# A nanobody against a LmrA/YxaF-like regulator

The surface this nanobody covers is mostly helical, with aromatic and aliphatic side chains lying among charged ones. It belongs to a Saccharopolyspora protein containing a LmrA/YxaF-like transcriptional regulator C-terminal domain, and the sequence shown may be just one domain of that protein.

Target sequence: MATVALEASAESPQVRTACDDAYRSWLRQLTTKFEEWGVTRAEQRAVAALSMLEGALLLCRVQRGLTPLQTVADQLVELLTAARTEES

Starting nanobody: QVQLQESGGGLVQAGGSLRLSCAASGSIELIYATGWYRQAPGKQRELVAAIFNNGATLYANSVKGRFTISRDNAANTVYLQMNSLKPEDTAVYYCNVFSVGGPPSAPDYWGQGTQVTVSS

Structure prediction before any mutation:
Amino acid sequence: MATVALEASAESPQVRTACDDAYRSWLRQLTTKFEEWGVTRAEQRAVAALSMLEGALLLCRVQRGLTPLQTVADQLVELLTAARTEES
Amino acid sequence: QVQLQESGGGLVQAGGSLRLSCAASGSIELIYATGWYRQAPGKQRELVAAIFNNGATLYANSVKGRFTISRDNAANTVYLQMNSLKPEDTAVYYCNVFSVGGPPSAPDYWGQGTQVTVSS
């Protein structure tokens, strides 16, 4: 997914715009969800989470398995849980 | 494509109990969190409870101690046990699945909602 988006967006303005719109929408959804869950600095953490998830998906394709994504998802829960405890 | 089917809503007297179910079907491969939200007339939709992929749970303060979220992985179903119901719990309850699949293929998924009405 990310690899195709990077390659295709370099070659086509229409593909670049569609990819940018999709990532902005996904980032907005993550940010909103983190805010609902009470996570501080939700936008910054959403950017980090998206980056981790995209990296995990790449590893899943290489390894032909879901372990990297499960690992990252678990790490994200730990990070988000810690970020919530900053609010009383 | 994920489809969510809520069930278990209805009319109940104050102090009573209901159990909501959310069955997920479709092509979703990973679920990061499943949650229940509710929306009363004229109010914004609010989080009620969520369960994460590692089993951690989160509850709104207004329902802590009365509601319990749980998951049956074999059935791909998440439950909300609602005890000691109060009239202020009256709302449409929505199931929400937040999946991890990367953009653009990983949006929020919502059920159609199930009405819960608590009479005094």

Every structure and outcome here is computed, and no affinity has been measured. Residues are numbered sequentially along each chain, rather than by an antibody scheme. The binder's three variable loops are CDR1, CDR2 and CDR3. Each mutant is made from and compared with the current lead, which at first is the starting nanobody.

## The loops around target Trp37 and Lys33

Mutant 1. What happens when the binder takes Tyr32Glu in CDR1 and Asn96Tyr at the base of CDR3?

Result: The pair is predicted to be deleterious, and the lead stays. Tyr32 lies against target Trp37, Ala73, Leu76, Val77 and Leu80 and hydrogen bonds to the Val77 backbone, while Asn96 hydrogen bonds to target Lys33. The mutant cannot be placed reliably. A charge in that hydrophobic patch is probably costly, though the bulky tyrosine at 96 could also be responsible.

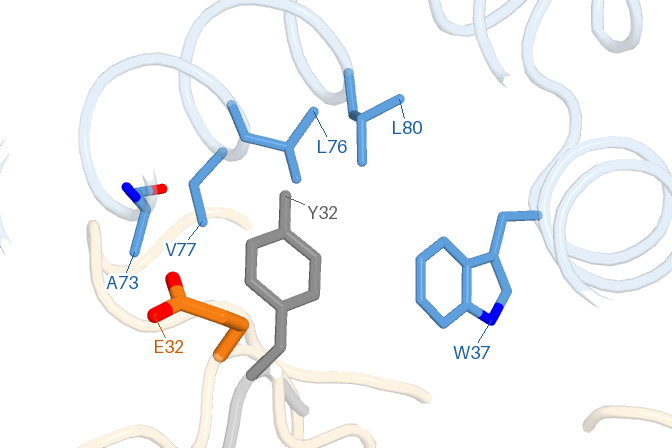
Tyr32Glu beside target Trp37, Ala73, Leu76, Val77 and Leu80, with the old side chain gray, the new one orange and target residues blue. In every panel, a dashed line is a polar contact in that particular model; the text counts only contacts that most of the models share.

Mutant 2. How does the binder fare with Ala33Gly in CDR1 and Gly102Asn in CDR3?

Result: It underperforms in silico and is set aside. In the lead, Ala33 rests on target Trp37, and Gly102 only grazes target Trp26, Glu54 and Leu57. The mutant has no dependable structure. Losing the methyl group may weaken packing on Trp37, or asparagine may fit poorly at 102.

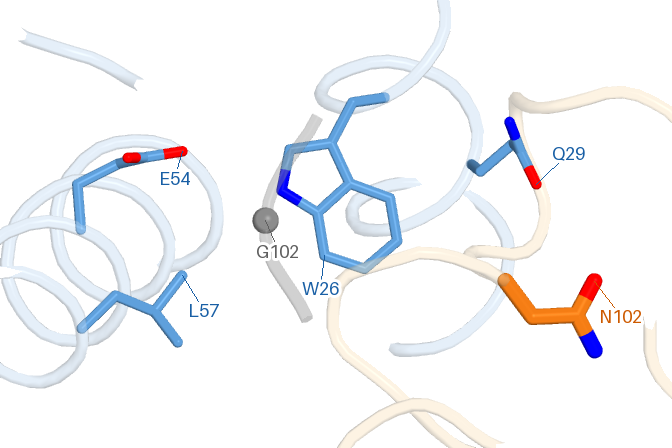
Gly102Asn, laid onto the earlier pose, near target Trp26, Gln29, Glu54 and Leu57.

Mutant 3. What follows from Leu30Phe in CDR1 with Ser99Val and Pro103Ala in CDR3?

Result: The set is predicted to be neutral and is not kept. In the lead, binder Leu30 touches target Leu69, Ser99 brushes target Trp26, and Pro103 sits against target Tyr23 and Trp26. The mutant's placement is uncertain, so contacts cannot show whether these substitutions are harmless or offset one another.

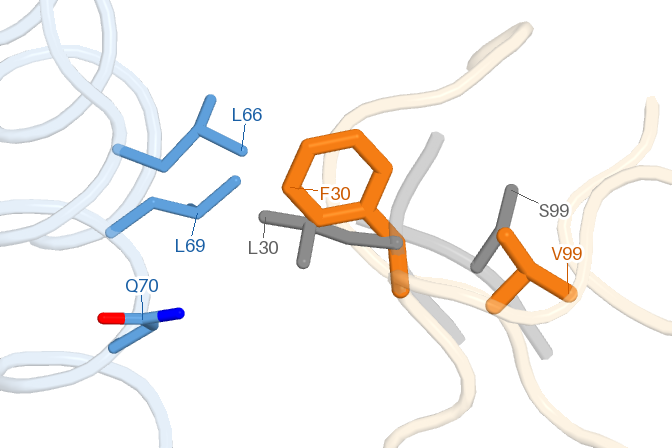
Leu30Phe and Ser99Val, with target Leu66, Leu69 and Gln70.

Mutant 4. What is the effect of Phe52Val and Asn53Ile in CDR2 with Ser105His in CDR3?

Result: Predicted affinity decreases, so the lead is unchanged. Phe52 spans target Trp37 and Val77, whereas Asn53 only skims target Ala73, Asp74 and Val77, and Ser105 has no persistent partner. No trustworthy binding geometry emerges. Valine may be too short to replace the ring, although that substitution is not isolated.

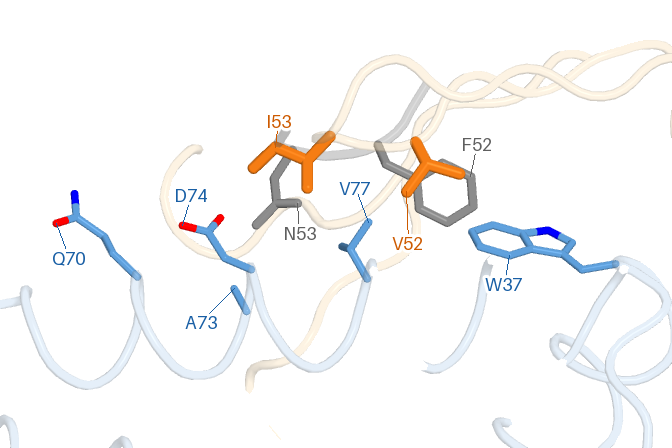
Phe52Val and Asn53Ile near target Trp37, Ala73, Asp74 and Val77.

Mutant 5. Do Asn54Gln in CDR2 and Gly101Thr in CDR3 change the prediction?

Result: They are neutral in silico, and neither is retained. Asn54 lies on target Val77, while the longer glutamine reaches target Ala73 and Asp74 and hydrogen bonds to the latter. Thr101 just reaches target Leu69, where glycine had no regular contact. Binder Leu47 gains target Trp37 as binder Glu29 loses target Leu66, so the gains and losses may cancel.

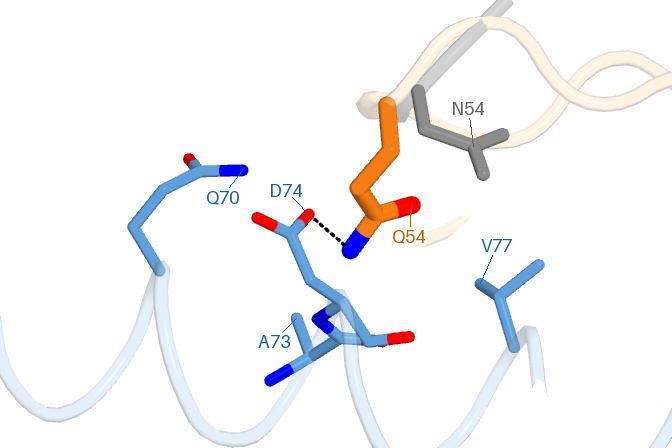
Asn54Gln beside target Gln70, Ala73, Asp74 and Val77.

Mutant 6. What do Phe52Asn in CDR2 and Phe98Tyr in CDR3 do together?

Result: They give a predicted loss and are discarded. Both phenylalanines contact target Trp37, with Phe52 also covering target Val77, and Phe98 target Trp26, Leu30 and Lys33. The mutant's position on the target is unresolved. Both substitutions bring polar groups into largely nonpolar packing, a plausible source of the penalty.

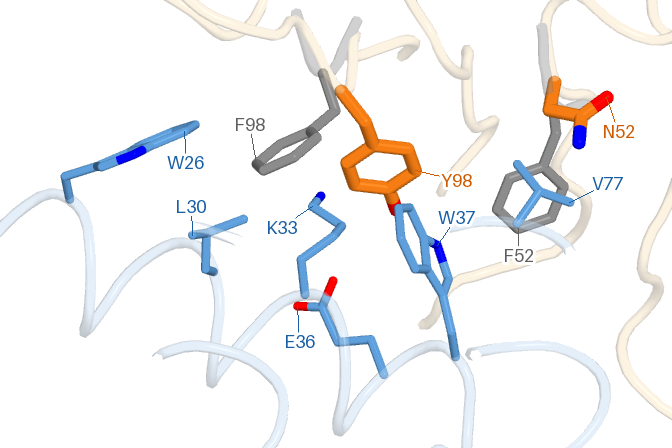
Phe98Tyr and Phe52Asn, laid onto the earlier pose, with target Trp26, Leu30, Lys33, Trp37 and Val77.

## The target's Leu69 patch and the flanking contacts

Mutant 7. How does Leu30Phe in CDR1 fare alongside Asn53Ser in CDR2?

Result: This is a better predicted binder and becomes the current lead. Where leucine reached only target Leu69, Phe30 covers target Leu66, Leu69 and Gln70. Ser53 keeps just a faint contact with target Val77. Binder Phe52 gains target Thr81 and Asn54 hydrogen bonds to target Glu78, while binder Glu29 leaves Leu66 and Tyr32 loses its hydrogen bond. The broader ring may help, but Leu30Phe was also part of neutral mutant 3, so its companions matter.

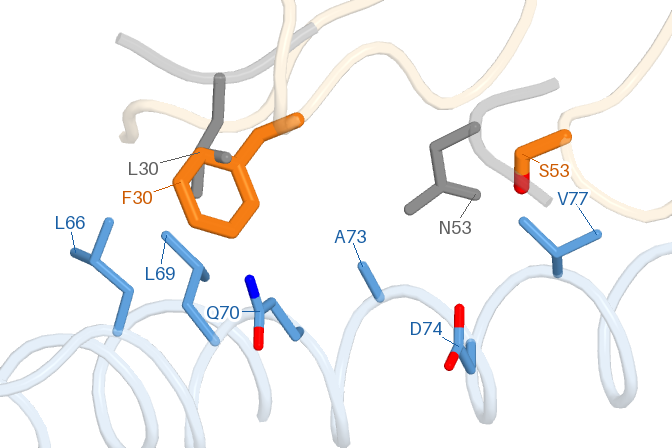
Leu30Phe and Asn53Ser with target Leu66, Leu69, Gln70, Ala73 and Val77.

Mutant 8. What does Ser105Leu in CDR3 do by itself?

Result: It is predicted to be neutral, and serine stays. Position 105 trades a backbone hydrogen bond to target Trp26 for packing against target Leu50, Leu53 and Leu57. Leucine suits those neighbours, but binder Phe52 loses target Val77 and Pro103 loses Trp26, which may use up the benefit.

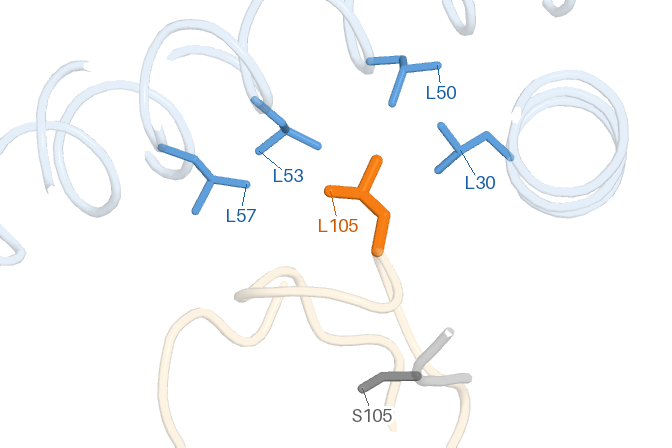
Ser105Leu near target Leu30, Leu50, Leu53 and Leu57, with the old binder laid onto the new pose.

Mutant 9. What comes of Phe30Pro in CDR1 with Asn54Asp in CDR2?

Result: The mutant is a poorer predicted binder and is dropped. Proline gives up the ring's contacts with target Leu66, Leu69 and Gln70. Asp54 forms a salt bridge with target Arg84, replacing asparagine's contacts with target Val77 and Glu78. The binder shifts: Tyr32 leaves target Leu76 and hydrogen bonds to Arg84 and the target Thr81 backbone, and Phe52 leaves Val77 and Thr81. The new polar contacts apparently do not repay the lost packing.

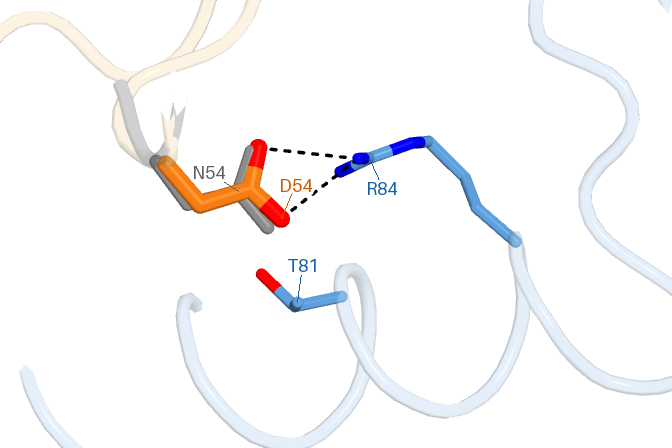
Asn54Asp near target Thr81 and Arg84, with the old binder laid onto the new pose.

Mutant 10. What about Glu29Val in CDR1, Ala50Ile in CDR2 and Asp108Tyr in CDR3?

Result: Predicted affinity decreases sharply, and the lead stands. There, Glu29 has no lasting contact, Ala50 lightly touches target Trp37, and Asp108 forms a salt bridge with target Lys33. No credible complex is obtained for the mutant. Removing the lysine's charge partner is a likely cause, though isoleucine could also crowd Trp37.

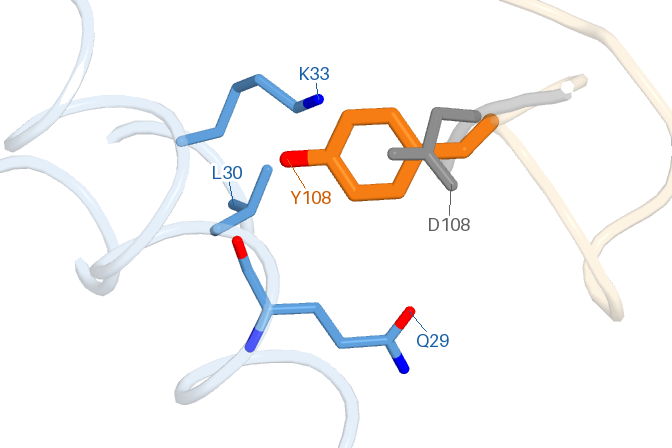
Asp108Tyr, laid onto the earlier pose, beside target Gln29, Leu30 and Lys33.

Mutant 11. How does the binder respond to Glu29Phe in CDR1, Leu58Ile in CDR2 and Ala106Ile in CDR3?

Result: There is no clear predicted change, so none is adopted. Phe29 reaches target Leu66 and Leu69, which the lead's glutamate does not. Ile58 keeps leucine's contacts with target Trp37 and Arg84, and position 106 goes from grazing target Trp26 to grazing target Gln29. The added ring may be redundant, since binder Phe30 already covers those leucines in the lead.

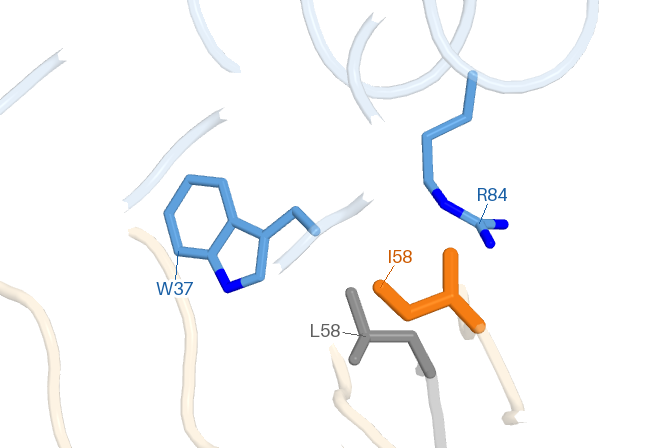
Leu58Ile beside target Trp37 and Arg84.

## The target faces around Val77 and Leu57

Mutant 12. What is the outcome of Tyr32Phe in CDR1 with Gly102Tyr and Ala106Ile in CDR3?

Result: The combination outperforms in silico and takes over as the current lead. Tyr32, no longer hydrogen bonded in the previous lead, touches target Ala73, Leu76 and Val77, and phenylalanine adds target Trp37 and Leu80. Positions 102 and 106 had only brushed target Trp26; now Tyr102 lies on target Leu57 and Cys60, and Ile106 on target Leu30. Binder Leu47 and Pro104 gain target Trp37 and Met1, respectively, while the Phe52 and Asn54 contacts with target Thr81 and Glu78 disappear. Wider hydrophobic coverage probably explains the gain, but no single substitution can claim it.

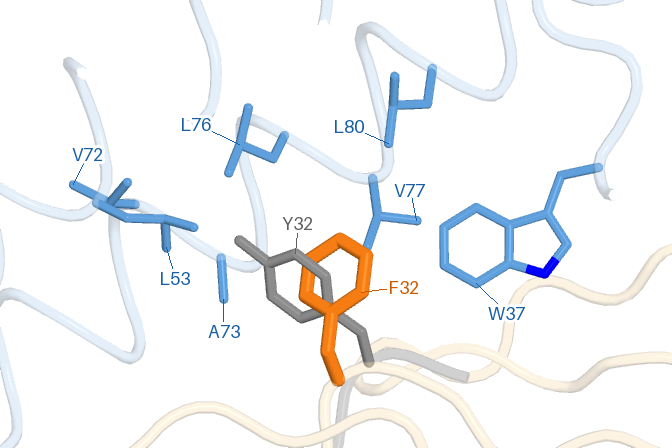
Tyr32Phe among target Trp37, Ala73, Leu76, Val77 and Leu80.

Mutant 13. Does Pro103Ala alone in CDR3 make a difference?

Result: Predicted affinity holds level, and proline remains. Proline rests on target Met1, whereas alanine only skims target Leu57. Binder Phe52 and Ala56 pick up target Thr81, and binder Leu47 loses target Trp37. The proline ring seems dispensable here.

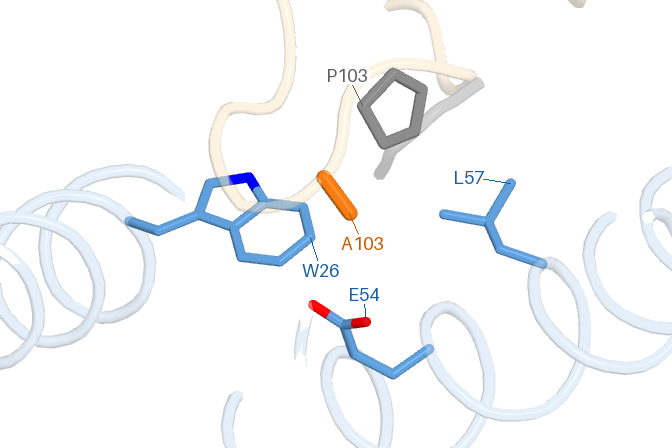
Pro103Ala near target Trp26, Glu54 and Leu57, with the old binder laid onto the new pose.

Mutant 14. What does Ala56Thr alone in CDR2 do?

Result: It is predicted to be beneficial and joins the current lead. Alanine scarcely reaches target Val77 and Thr81, while threonine packs against Val77. The substitution is isolated, so the credit is its own, and the likely reason is that the branched side chain closes a small gap.

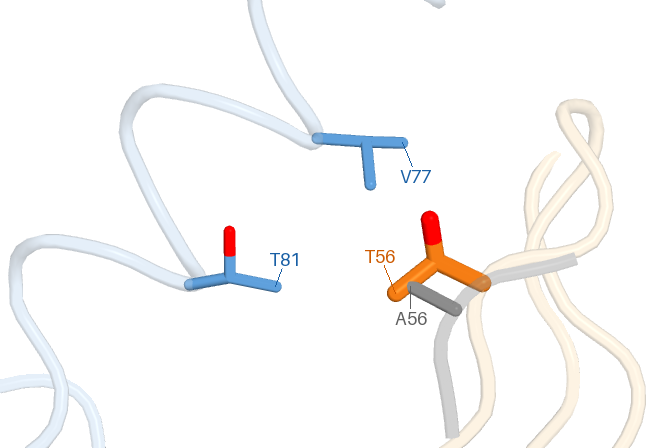
Ala56Thr beside target Val77 and Thr81.

Mutant 15. How do Leu58Ile in CDR2 and Ser105Leu in CDR3 fare together?

Result: They bring a predicted gain, and both are carried forward. Ile58 retains the contacts with target Trp37 and Arg84. Ser105 has no stable partner in the previous lead, but leucine settles against target Trp26, Leu50, Glu54 and Leu57. Binder Tyr37 loses its hydrogen bond to target Glu36. Each substitution appeared earlier in a neutral mutant, so the pairing or the changed background presumably matters. Unlike in mutant 8, leucine here displaces no hydrogen bond at 105.

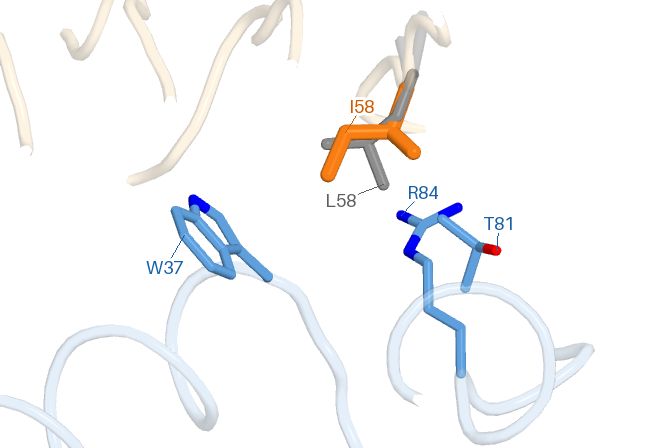
Leu58Ile with target Trp37, Thr81 and Arg84.

Mutant 16. What is the effect of Gly101Ser alone in CDR3?

Result: The substitution is neutral in silico and is left out. Glycine makes no consistent contact, and serine only brushes target Leu57. Together with the threonine in mutant 5, this suggests that position 101 tolerates small side chains but offers them little to grip.

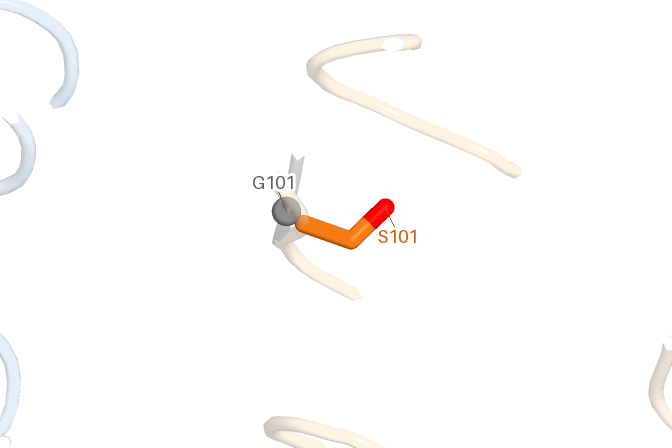
A close-up of Gly101Ser, with no target residue near enough to be drawn.

Mutant 17. What happens with Ala33Pro in CDR1, Ser53Asp in CDR2 and Ile106Val in CDR3?

Result: The predicted loss is large, and the lead is retained. Pro33 still touches target Trp37, but Asp53 loses serine's light contacts with target Ala73, Asp74 and Val77. Val106 only grazes target Trp26, where isoleucine packed on target Leu30. The binder moves, taking Phe32, Thr56 and Val100 off target Leu80, Val77 and Leu57, respectively, although Thr56 finds target Thr81 and binder Tyr37 hydrogen bonds to target Lys33 and Glu36. Repulsion from Asp74, backbone strain from proline and the shorter side chain at 106 could each contribute.

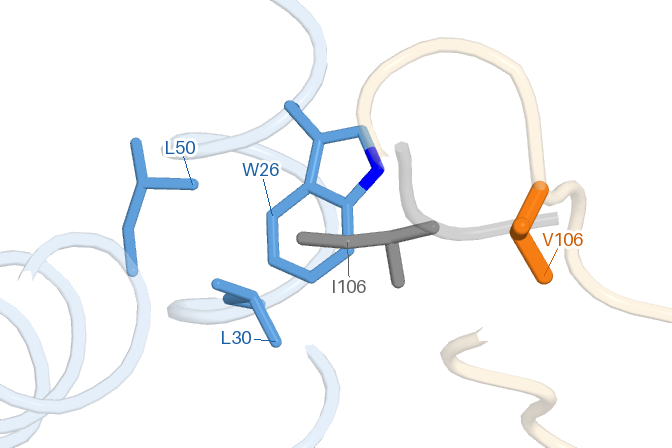
Ile106Val near target Trp26, Leu30 and Leu50.

Mutant 18. What follows from Phe98Leu, Pro103Ala and Pro107Gly, all in CDR3?

Result: Predicted affinity increases, making this the current lead. Leu98 keeps target Lys33 and Trp37 but gives up target Leu30. Positions 103 and 107 have no steady partner before or after. Binder Tyr102 gains hydrogen bonds to the backbone of target Leu57 and Arg61, and Ile106 gains target Trp26. A smaller side chain and the removal of two prolines may let the loop settle more closely, though their shares cannot be separated.

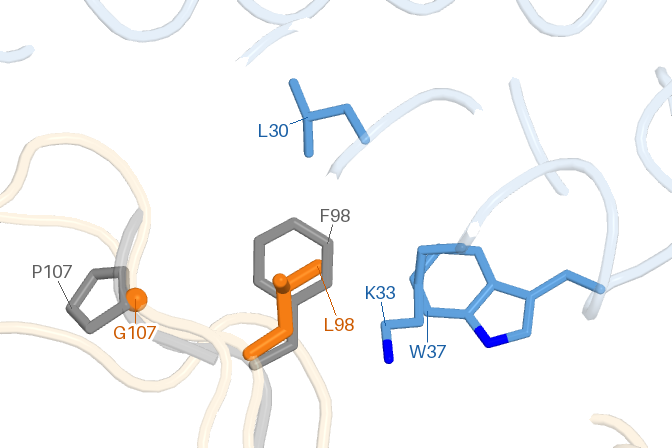
Phe98Leu and Pro107Gly with target Leu30, Lys33 and Trp37.

## The whole interface

Mutant 18 is the best design overall. It is a far better predicted binder than the starting nanobody, and its interface is modelled with confidence. It carries Leu30Phe, Tyr32Phe, Asn53Ser, Ala56Thr, Leu58Ile, Phe98Leu, Gly102Tyr, Pro103Ala, Ser105Leu, Ile at 106 from Ala106Ile, and Pro107Gly.

Final sequence: QVQLQESGGGLVQAGGSLRLSCAASGSIEFIFATGWYRQAPGKQRELVAAIFSNGTTIYANSVKGRFTISRDNAANTVYLQMNSLKPEDTAVYYCNVLSVGYAPLIGDYWGQGTQVTVSS

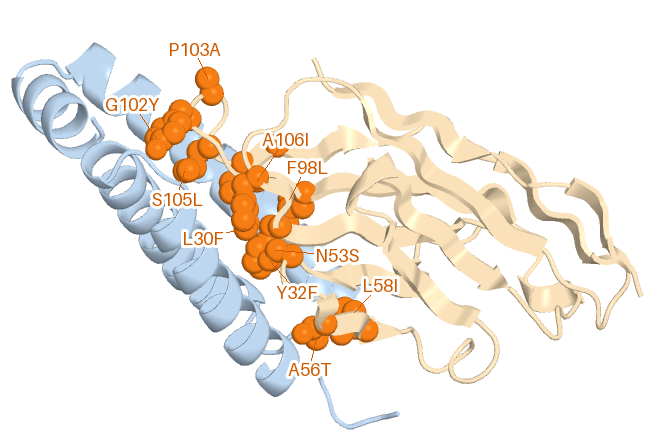
The final complex, with the target pale blue, the binder pale orange and side chains that differ from the start as orange spheres.

The predictions favor a nonpolar cover over target Trp37 and Val77. Binder Phe32 and Phe52 touch both, with Ala33, Leu47, Ile58 and Leu98 around the tryptophan and a small branched threonine at 56 against the valine. An aromatic ring at binder position 30 suits the patch around target Leu69.

In CDR3, they favor aliphatic side chains at 100, 105 and 106 for target Trp26 and the neighbouring leucines, and a tyrosine at 102 that both packs and hydrogen bonds at target Leu57 and Arg61. Positions 101 and 103 appear tolerant. The charged target residues keep polar partners: Lys33 pairs with binder Asp108 and Asn96, and Glu36 with framework Arg45.

The predictions argue against a charge at binder position 32 or 53, a small side chain at 52, proline at 30, proline or glycine at 33, and loss of the acid at 108. Each warning comes from mutants with several substitutions, so none is established alone. More broadly, they disfavor trading hydrophobic packing for new polar contacts.